# Designing a minibinder against a bacterial protein kinase domain-containing protein

The target is a bacterial protein kinase domain-containing protein.

Target sequence: MNQRTDIRDQAYLSGSEVKKLNFIKASTALEFRKYYRSGLRSHIFEVLEAREVQKETQGEIIEGIRMFPRARPLKMFRILRTRFKNKEAVFQEIKKYNTLLKFLGSDLIALSEEFMADYTGTGESQIVLCGLQEYVDGQILDPWRLFGDNYLMDLFGSMPRTDGLDHPTLVDKARKNIKNFVKKIREMITLTGYIPDLAGIGNLILTPEGDLKLVDINNIVEIKLNDTIPLDDKGYPSCDVSIEVLSILERDILQQEIHMDDPLYRLFLSPERRKKVKAIENEFYTYL

Starting minibinder sequence: MLRLLSEIFVGTYYFLPEDDDVLIEGRSDDDDDDTTFIVETSDGEVRVLDLDEVEEFLRRRRR

A model of the two together, with the target as the first chain:
């Protein structure tokens, strides 16, 4: 039997290999460029116009000067590594994304069209979950680096200026957007029992305009209010770590008191539980 | 977003609109950019729509 390697098992998938997939049109108008923030969950690509890539790499003469303008993605394309038993399982994942969109709105997420495609690269038809997602340009808001009073100011200092807004105004806008983000996440937890993945570095992007966008939309998990420490499909305690990130945003960015009489924080932030979670995290990174 | 999907993807793909239990199946051949959308509503009705018709269908449901 002549079987091909499943792309979901490949550590690296190039943009040229994407163009050869059975569910991608043979087209010269578009290019797929591997995105530098490749995750354990997905292959991620910039979707670019081929002409813009040509201008970036070969240059374009504008008023006698050869310019190399950066090609701007039309969208981000994600191919999830997760395997699903059937179409219903994929639809349940898409419904979790639709729930996230309902609670957070398009202002707080990188809006995506989540879809299922038939993949035949292994010789049999299999289902794969994909997303065609908004490109978000900005800087990573790293919750593990939210030290000191100047973090947001410094982050805007590293970005192109927007006309009409100074950095103190952008910081105030960012704090308002982070406050709204925390509020919406807590509402989603309360009404549905689900939390999006806040654990990954790079999951939160702050734009030059002061907008906050969640870009990791596919590891939405159920919170269980008991002593078990759930692990995601990669063996990572993403629920516990995401709740810790939520508390960091409240404490360190919003400068709010963490209320330990809150059942969520009482359970997930207890010293005993955090010690167990940290041990699991350390083991995960040792064997990664 | 549907137009870019129809320009990139070929074969059969499926998605769910945000607000409804409506399944949309896009089908396209390798050799053109025409996509046929099969829309199944929760009451079991099936419609065959082109891109413009499915965009109109979705727009009306959001009102």
């Amino acid at each position: 039997m002549n079987q091909r390697t499943d792309i979901r098992d490949q550590a690296y998938l190039s943009g040229s290999e994407v163009k050869k997939l059975n569910f991608i049109k043979a087209s010269t108008a578009l290019e797929f460029r591997k995105y530098y923030r490749s995750g354990l969950r997905s292959h991620i690509f910039e979707v670019l116009e081929a002409r813009e890539v040509q201008k970036e790499t070969q240059g374009e003469i504008i008023e006698g000067i050869r310019m190399f303008p950066r090609a701007r993605p039309l969208k981000m394309f994600r191919i999830l590594r997760t395997r699903f038993k059937n179409k219903e399982a994929v639809f349940q994942e898409i419904k979790k994304y639709n729930t996230l969109l309902k609670f957070l709105g398009s202002d707080l997420i990188a809006l995506s069209e989540e879809f299922m495609a038939d993949y035949t690269g292994t010789g049999e038809s299999q289902i794969v979950l994909c997303g065609l997602q908004e490109y978000v340009d900005g800087q990573i808001l790293d919750p593990w680096r939210l030290f000191g009073d100047n973090y947001l100011m410094d982050l805007f200092g590293s970005m192109p200026r927007t006309d009409g807004l100074d950095h103190p105004t952008l910081v105030d806008k960012a704090r308002k957007n982070i406050k709204n983000f925390v509020k919406k996440i807590r509402e989603m937890i309360t009404l549905t029992g689900y939390i999006p993945d806040l654990a990954g570095i790079g999951n939160l992007i702050l734009t030059p305009e002061g907008d906050l966008k969640l870009v990791d939309i596919n590891n939405i998990v159920e919170i269980k209010l008991n002593d078990t420490i759930p692990l995601d499909d990669k063996g990572y305690p993403s629920c516990d770590v995401s709740i810790e990130v939520l508390s960091i945003l409240e404490r360190d960015i919003l400068q709010q008191e963490i209320h330990m009489d809150d059942p969520l924080y009482r359970l997930f932030l207890s010293p005993e539980r955090r010690k167990k979670v940290k041990a699991i995290e350390n083991e995960f990174y040792t064997y990664l | 977003m549907l137009r870019l999907l129809s320009e990139i993807f070929v074969g059969t793909y499926y998605f769910l609109p945000e607000d409804d239990d409506v399944l949309i199946e896009g089908r396209s051949d390798d050799d053109d950019d025409d996509t046929t959308f099969i829309v199944e509503t929760s009451d079991g009705e099936v419609r065959v729509l082109d891109l413009d018709e499915v965009e109109e269908f979705l727009r009306r449901r959001r009102r």

Every structure and binding outcome described here comes from computation rather than experiment.

## Step 1: P17Q

The mutation P17Q leaves predicted affinity essentially unchanged. In the starting design, this binder loop proline only grazes target N98. Glutamine forms a hydrogen bond to target E113, while the neighboring binder residue E18 loses its packing against target L101. The gain and the loss may offset each other, and the starting design remains the parent.

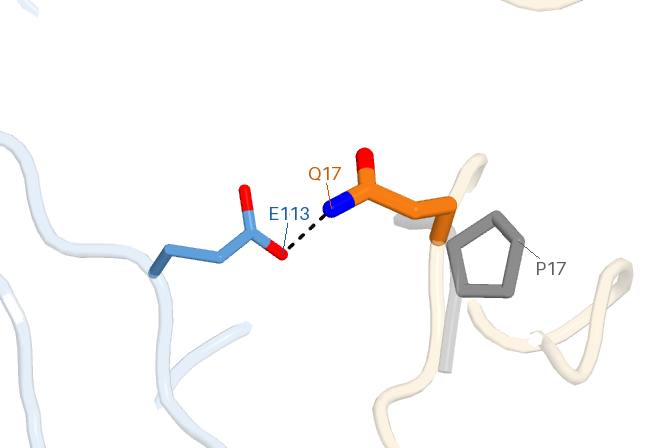
P17Q beside target E113, with the old side chain in gray, the new one in orange and target residues in blue. Dashes in these pictures mark polar contacts in a single prediction; the description keeps to bonds found in a majority of the models.

## Step 2: F9L + D30P

With F9L + D30P, predicted affinity rises sharply. Binder F9, in the loop after the first helix, lies against a hydrophobic patch formed by target F23, I24, F77 and F115. The smaller leucine keeps only F115, and binder I8 loses contact with target L30. Binder position 30, also in a loop, has no consistent contact with the target as either aspartate or proline.

The contacts alone do not explain the gain. Leucine might fit with less strain, or proline might stiffen its loop, and this step cannot separate the two. The double mutant becomes the parent.

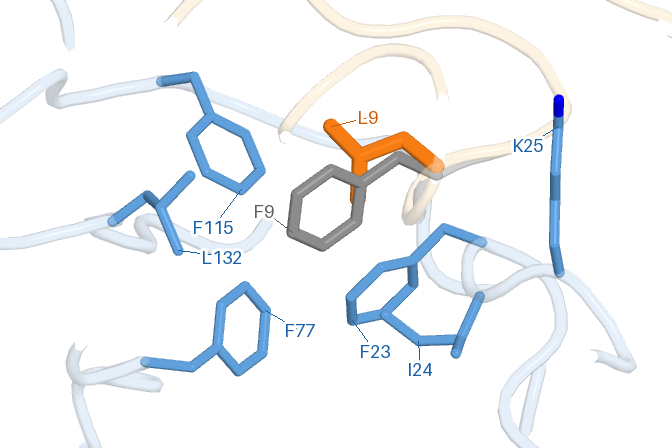
F9L with target F23, I24, K25, F77, F115 and L132.

## Step 3: Y13F

Predicted affinity holds steady with Y13F. Y13, on the binder's first strand, packs against target A117, whereas phenylalanine brushes F115, M116 and A117. The two side chains differ only by a hydroxyl group, which therefore seems to contribute little. The parent keeps its tyrosine.

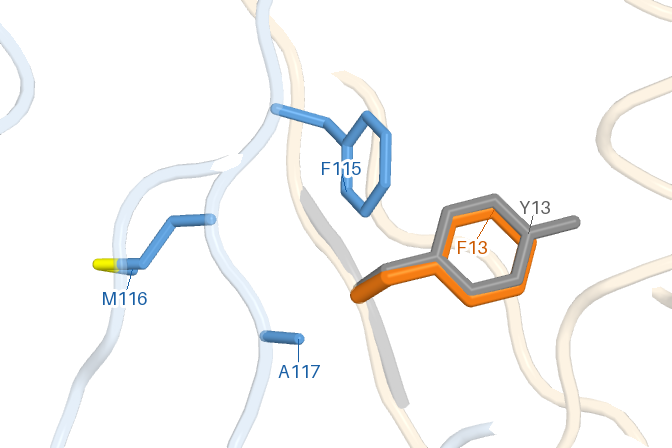
Y13F with target F115, M116 and A117.

## Step 4: Y13L

Y13L makes predicted affinity fall steeply. The parent's tyrosine rests on target A117, but the leucine variant cannot be placed reliably on the target, so its contacts are unknown. Since phenylalanine is tolerated, the likely requirement is a flat aromatic ring, which a branched aliphatic side chain cannot imitate. The mutation is discarded.

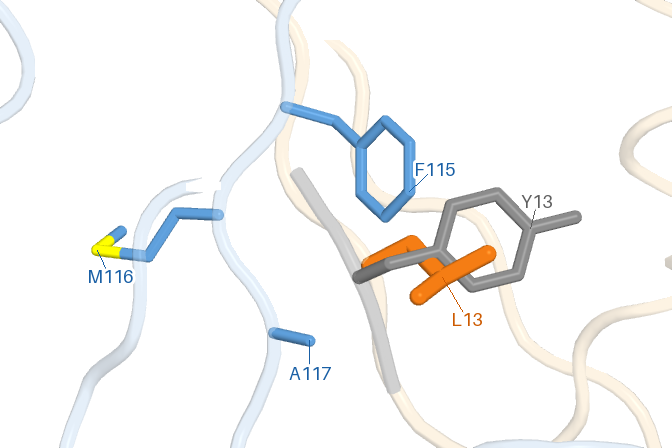
Y13L with target F115, M116 and A117.

## Step 5: I8M

After I8M, predicted affinity is about the same. Binder I8, in the first helix, packs against target F32, V47 and L132 and makes a backbone-to-backbone hydrogen bond with target K25. Methionine preserves all of these and also reaches target F77, while binder L4 picks up target L30. This hydrophobic site appears to accept either shape without rewarding the longer reach. The parent is unchanged.

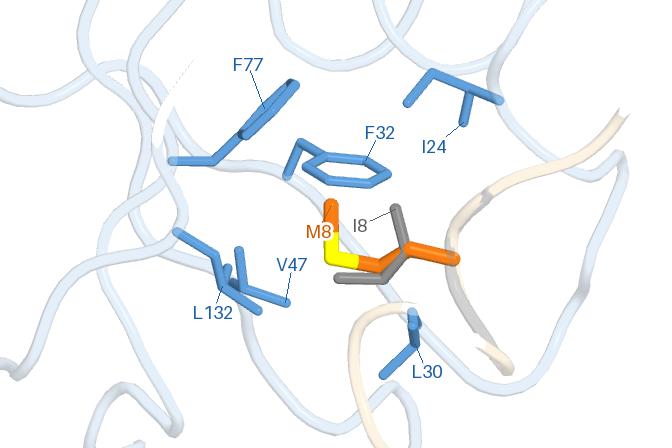
I8M with target I24, L30, F32, V47, F77 and L132.

## Step 6: L16K

L16K has no appreciable effect on predicted affinity. L16 lies in the loop after the binder's first strand and packs against F91, I94 and K95 on a target helix. Lysine retains only F91, which binder Y14 now also contacts. Tolerance of a charge suggests a partly exposed site, where lysine's methylene groups can pack while its tip stays in water. Leucine stays in the parent.

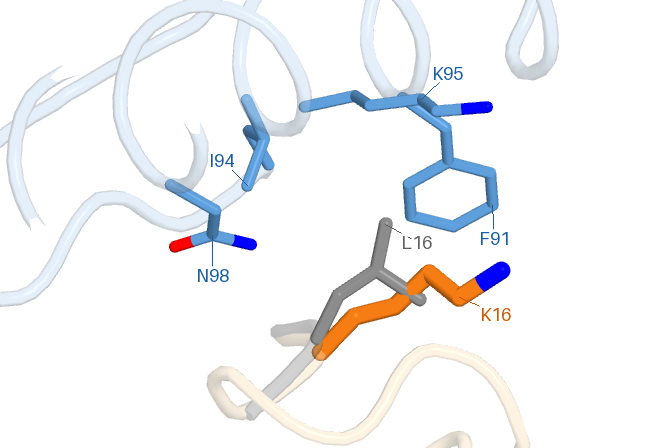
L16K with target F91, I94, K95 and N98.

## Step 7: L16M

Predicted affinity rises with L16M. Methionine keeps leucine's contacts with target F91, I94 and K95, and its backbone gains a hydrogen bond to target N98. Binder Y14 also packs against F91, although it did so with lysine to no net benefit.

A plausible reading is that methionine, flexible like lysine and nonpolar like leucine, maintains the packing while letting the loop settle against N98. L16M joins F9L + D30P in the parent.

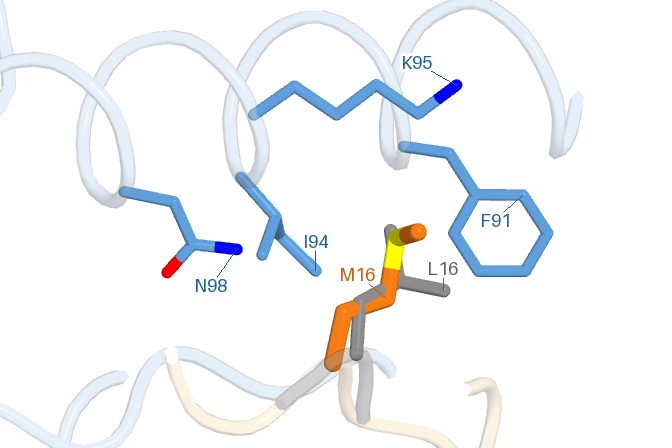
L16M with target F91, I94, K95 and N98.

## Step 8: L9F

Under the reversion L9F, predicted affinity is much lower. In the current parent, binder L9 contacts target F23 and F115, and phenylalanine adds I24 and F77. Further contacts appear elsewhere: binder I8 with target L30, binder Y14 with target K87, and a hydrogen bond from the binder's P17 backbone to target N98.

Because P30 is still present, this step isolates position 9 and suggests that F9L drove much of the gain in step 2. The ring may crowd the patch, though the contacts do not show why it fares badly. A side chain that touches more residues does not necessarily fit better. The parent keeps L9.

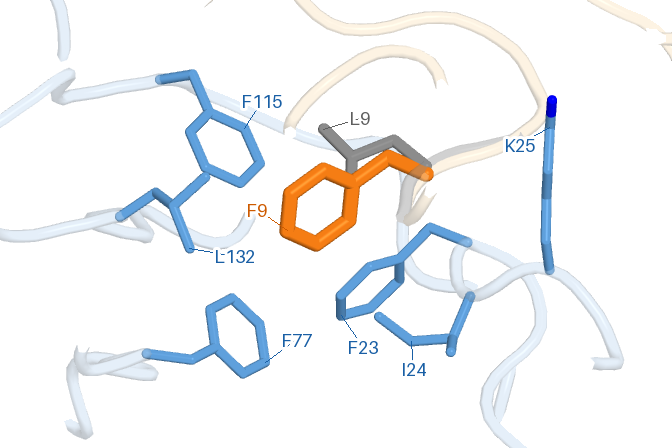
L9F with target F23, I24, K25, F77, F115 and L132.

## Step 9: E7W + D33Y

Predicted affinity falls with E7W + D33Y. At position 7 in the binder's first helix, tryptophan only skims target K25, as glutamate did. In a binder loop, Y33 packs against K25 where aspartate hardly reached it, and the backbone of binder D32 gains a hydrogen bond to the same lysine. Meanwhile, binder L9, M16 and D20 lose their contacts with target F23, I94 and K95, respectively.

Removing two negative charges near a lysine could be unfavorable, as could the lost packing. Neither mutation can be blamed individually, and both are dropped.

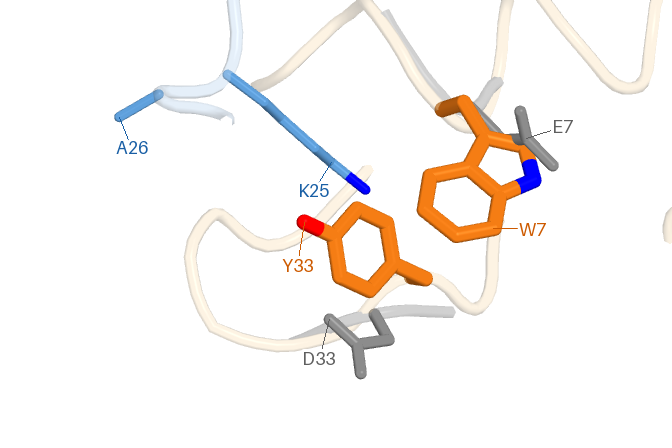
E7W + D33Y with target K25 and A26.

## Step 10: L9F + M16Y

The pair L9F + M16Y gives far lower predicted affinity. Binder F9 again spreads over target F23, I24, F77 and F115, and binder I8 regains target L30. Tyrosine at position 16 keeps target F91 but gives up I94, K95 and the hydrogen bond to N98. Binder Y14 loses target F91, and binder D20 loses target K95.

L9F alone already causes a large drop, so the most that can be said of M16Y is that it does not compensate. The parent stands.

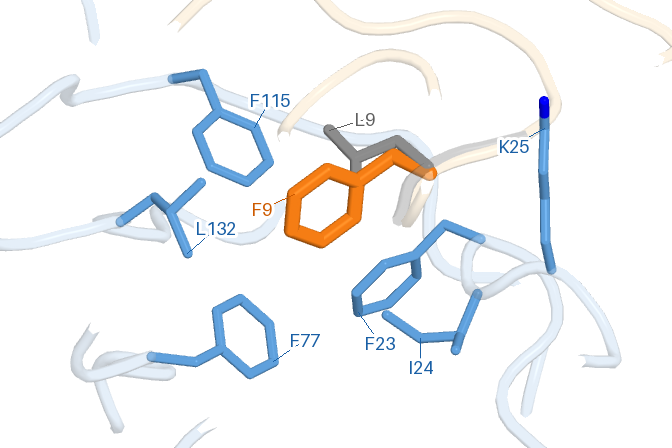
L9F with target F23, I24, K25, F77, F115 and L132.

## Step 11: L9Q

L9Q brings a large fall in predicted affinity. Binder L9 packs against target F23 and F115, whereas the glutamine variant yields no dependable bound structure. Glutamine is close to leucine in size, but its polar amide would be costly to bury among aromatic rings. Taken with the phenylalanine results, this suggests that the site needs a side chain that is both nonpolar and moderate in size. L9 is retained.

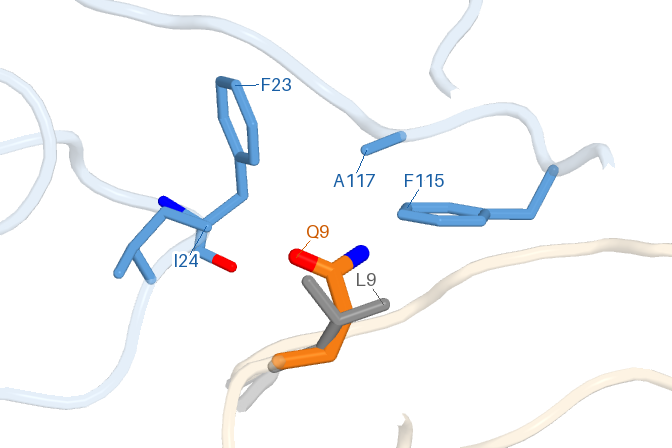
L9Q with target F23, I24, F115 and A117.

## Step 12: M16Q + P17D

For M16Q + P17D, predicted affinity is lower. Binder Q16 contacts only target F91, losing I94, K95 and the bond to N98. A backbone hydrogen bond to N98 comes instead from binder D17, replacing proline's slight contact with target E113. Binder Y14 gains target K87, but binder L9 and Y13 lose target F23 and A117, respectively.

A bond to N98 is evidently not enough on its own. Reduced packing at position 16 or a looser loop without proline could each contribute, and neither mutation is kept.

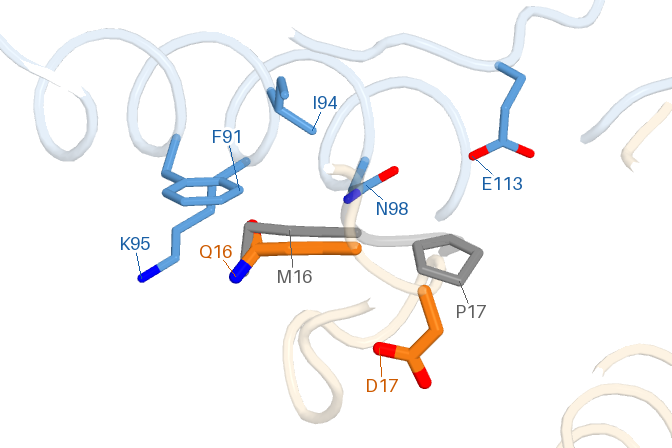
M16Q + P17D with target F91, I94, K95, N98 and E113.

## Step 13: L4R

Predicted affinity falls when L4R is introduced. L4, in the binder's first helix, packs against target K75 and L132, and arginine keeps only L132. Binder I8, L9 and F15 also lose target F32, F23 and E113, respectively, although binder T12 gains a backbone-to-backbone hydrogen bond with target D118. A positive charge near K75 and a hydrophobic surface probably disturbs the seating of the helix. The parent keeps L4.

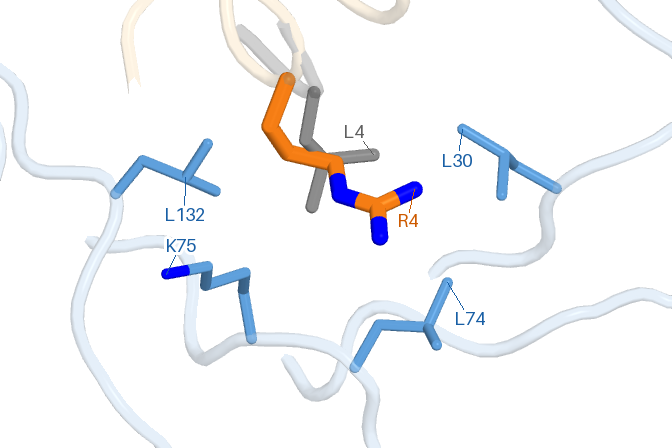
L4R with target L30, L74, K75 and L132.

## Step 14: T12V + Y13F

T12V + Y13F results in lower predicted affinity. On the binder's first strand, valine makes the same glancing contacts as threonine with target M116, A117 and D118. Binder F13 trades firm packing on A117 for light contact with target F115, M116 and A117, and binder D20 loses target K95.

Y13F was neutral in an earlier parent, which casts suspicion on the loss of threonine's hydroxyl. However, T12V is not tested alone, and the contacts offer little explanation. Both mutations are set aside.

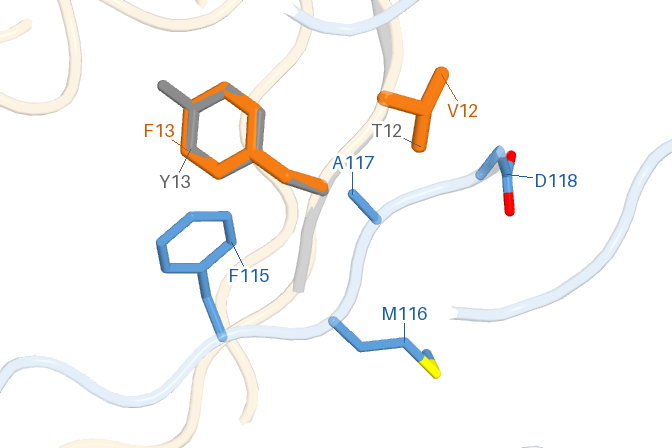
T12V + Y13F with target F115, M116, A117 and D118.

## Step 15: L4I

With L4I, predicted affinity stays level. Isoleucine keeps target K75 and L132 and adds L74. The surrounding contacts shift: the backbone of binder E7 bonds to target T28, and binder I8 exchanges target L132 for L30 and F77. Binder L9 and Y13 lose target F23 and A117, respectively. Set beside L4R, this suggests that nonpolar character matters more here than the exact branching. The parent is unchanged.

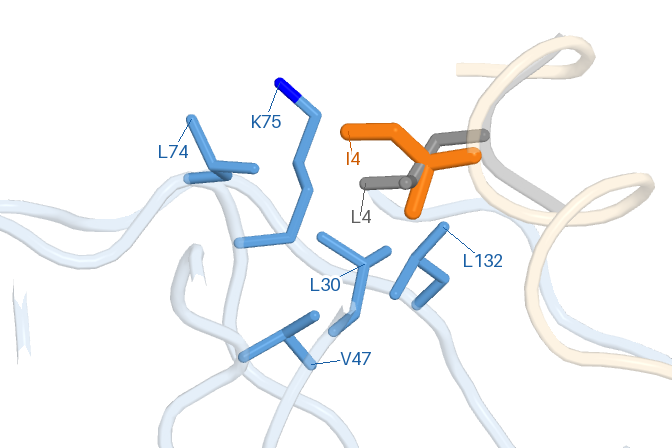
L4I with target L30, V47, L74, K75 and L132.

## Step 16: S6A

Predicted affinity is higher with S6A. Position 6, in the binder's first helix, hydrogen-bonds to target K25 through its backbone, so the bond survives removal of the serine hydroxyl. Nearby, binder E7 gains packing against target L30, and binder I8 against target V47. Alanine favors helix formation more than serine does, so it may help indirectly by steadying the helix that presents these residues. The mutation is carried forward.

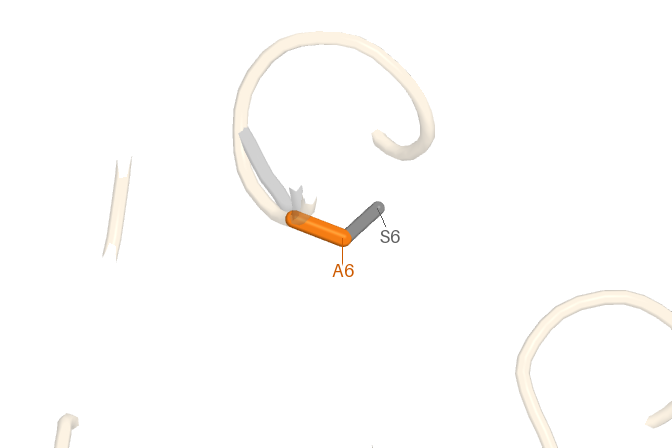
S6A, with no target residue close enough to be drawn.

## The final design

The best design overall carries S6A + F9L + L16M + D30P. Its predicted affinity is much higher than that of the starting design, and its interface is modelled with confidence.

Final sequence: MLRLLAEILVGTYYFMPEDDDVLIEGRSDPDDDDTTFIVETSDGEVRVLDLDEVEEFLRRRRR

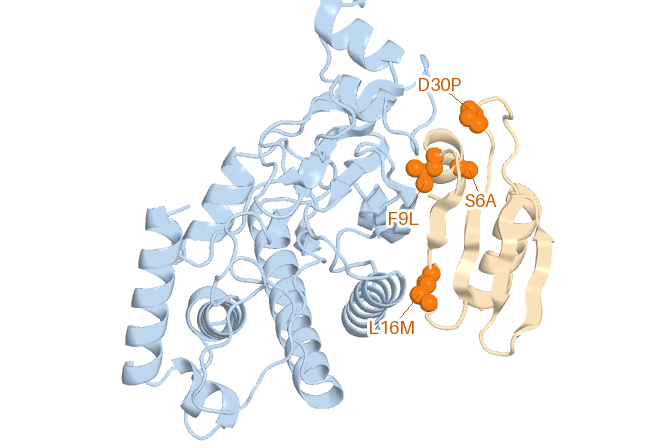
The final complex, with the target in pale blue, the binder in pale orange and side chains that differ from the start as orange spheres.

## What this target wants from a binder

The predictions favor a first helix with a nonpolar face, in which binder M1, L4, L5 and I8 gather around target L132. Isoleucine is tolerated at position 4 and methionine at position 8, while alanine is preferred to serine at position 6. Backbone hydrogen bonds from binder positions 6 and 8 to target K25, and from binder V10 to target F23, hold this region in place. Position 9, against target F23 and F115, does best with leucine among the residues tried.

On the binder's first strand, the predictions favor an aromatic ring at position 13, beside target A117. Binder Y14 pairs with the backbone of target M116 and hydrogen-bonds to target K87, and binder F15 covers target F115, although neither is tested by mutation. At position 16, flexible, nonpolar methionine is the favored partner for the target helix bearing I94, K95 and N98.

The clearest choices to avoid are phenylalanine or glutamine at binder position 9, leucine at position 13 and arginine at position 4. Overall, predicted affinity depends more on suitable shape and polarity at these sites than on adding contacts.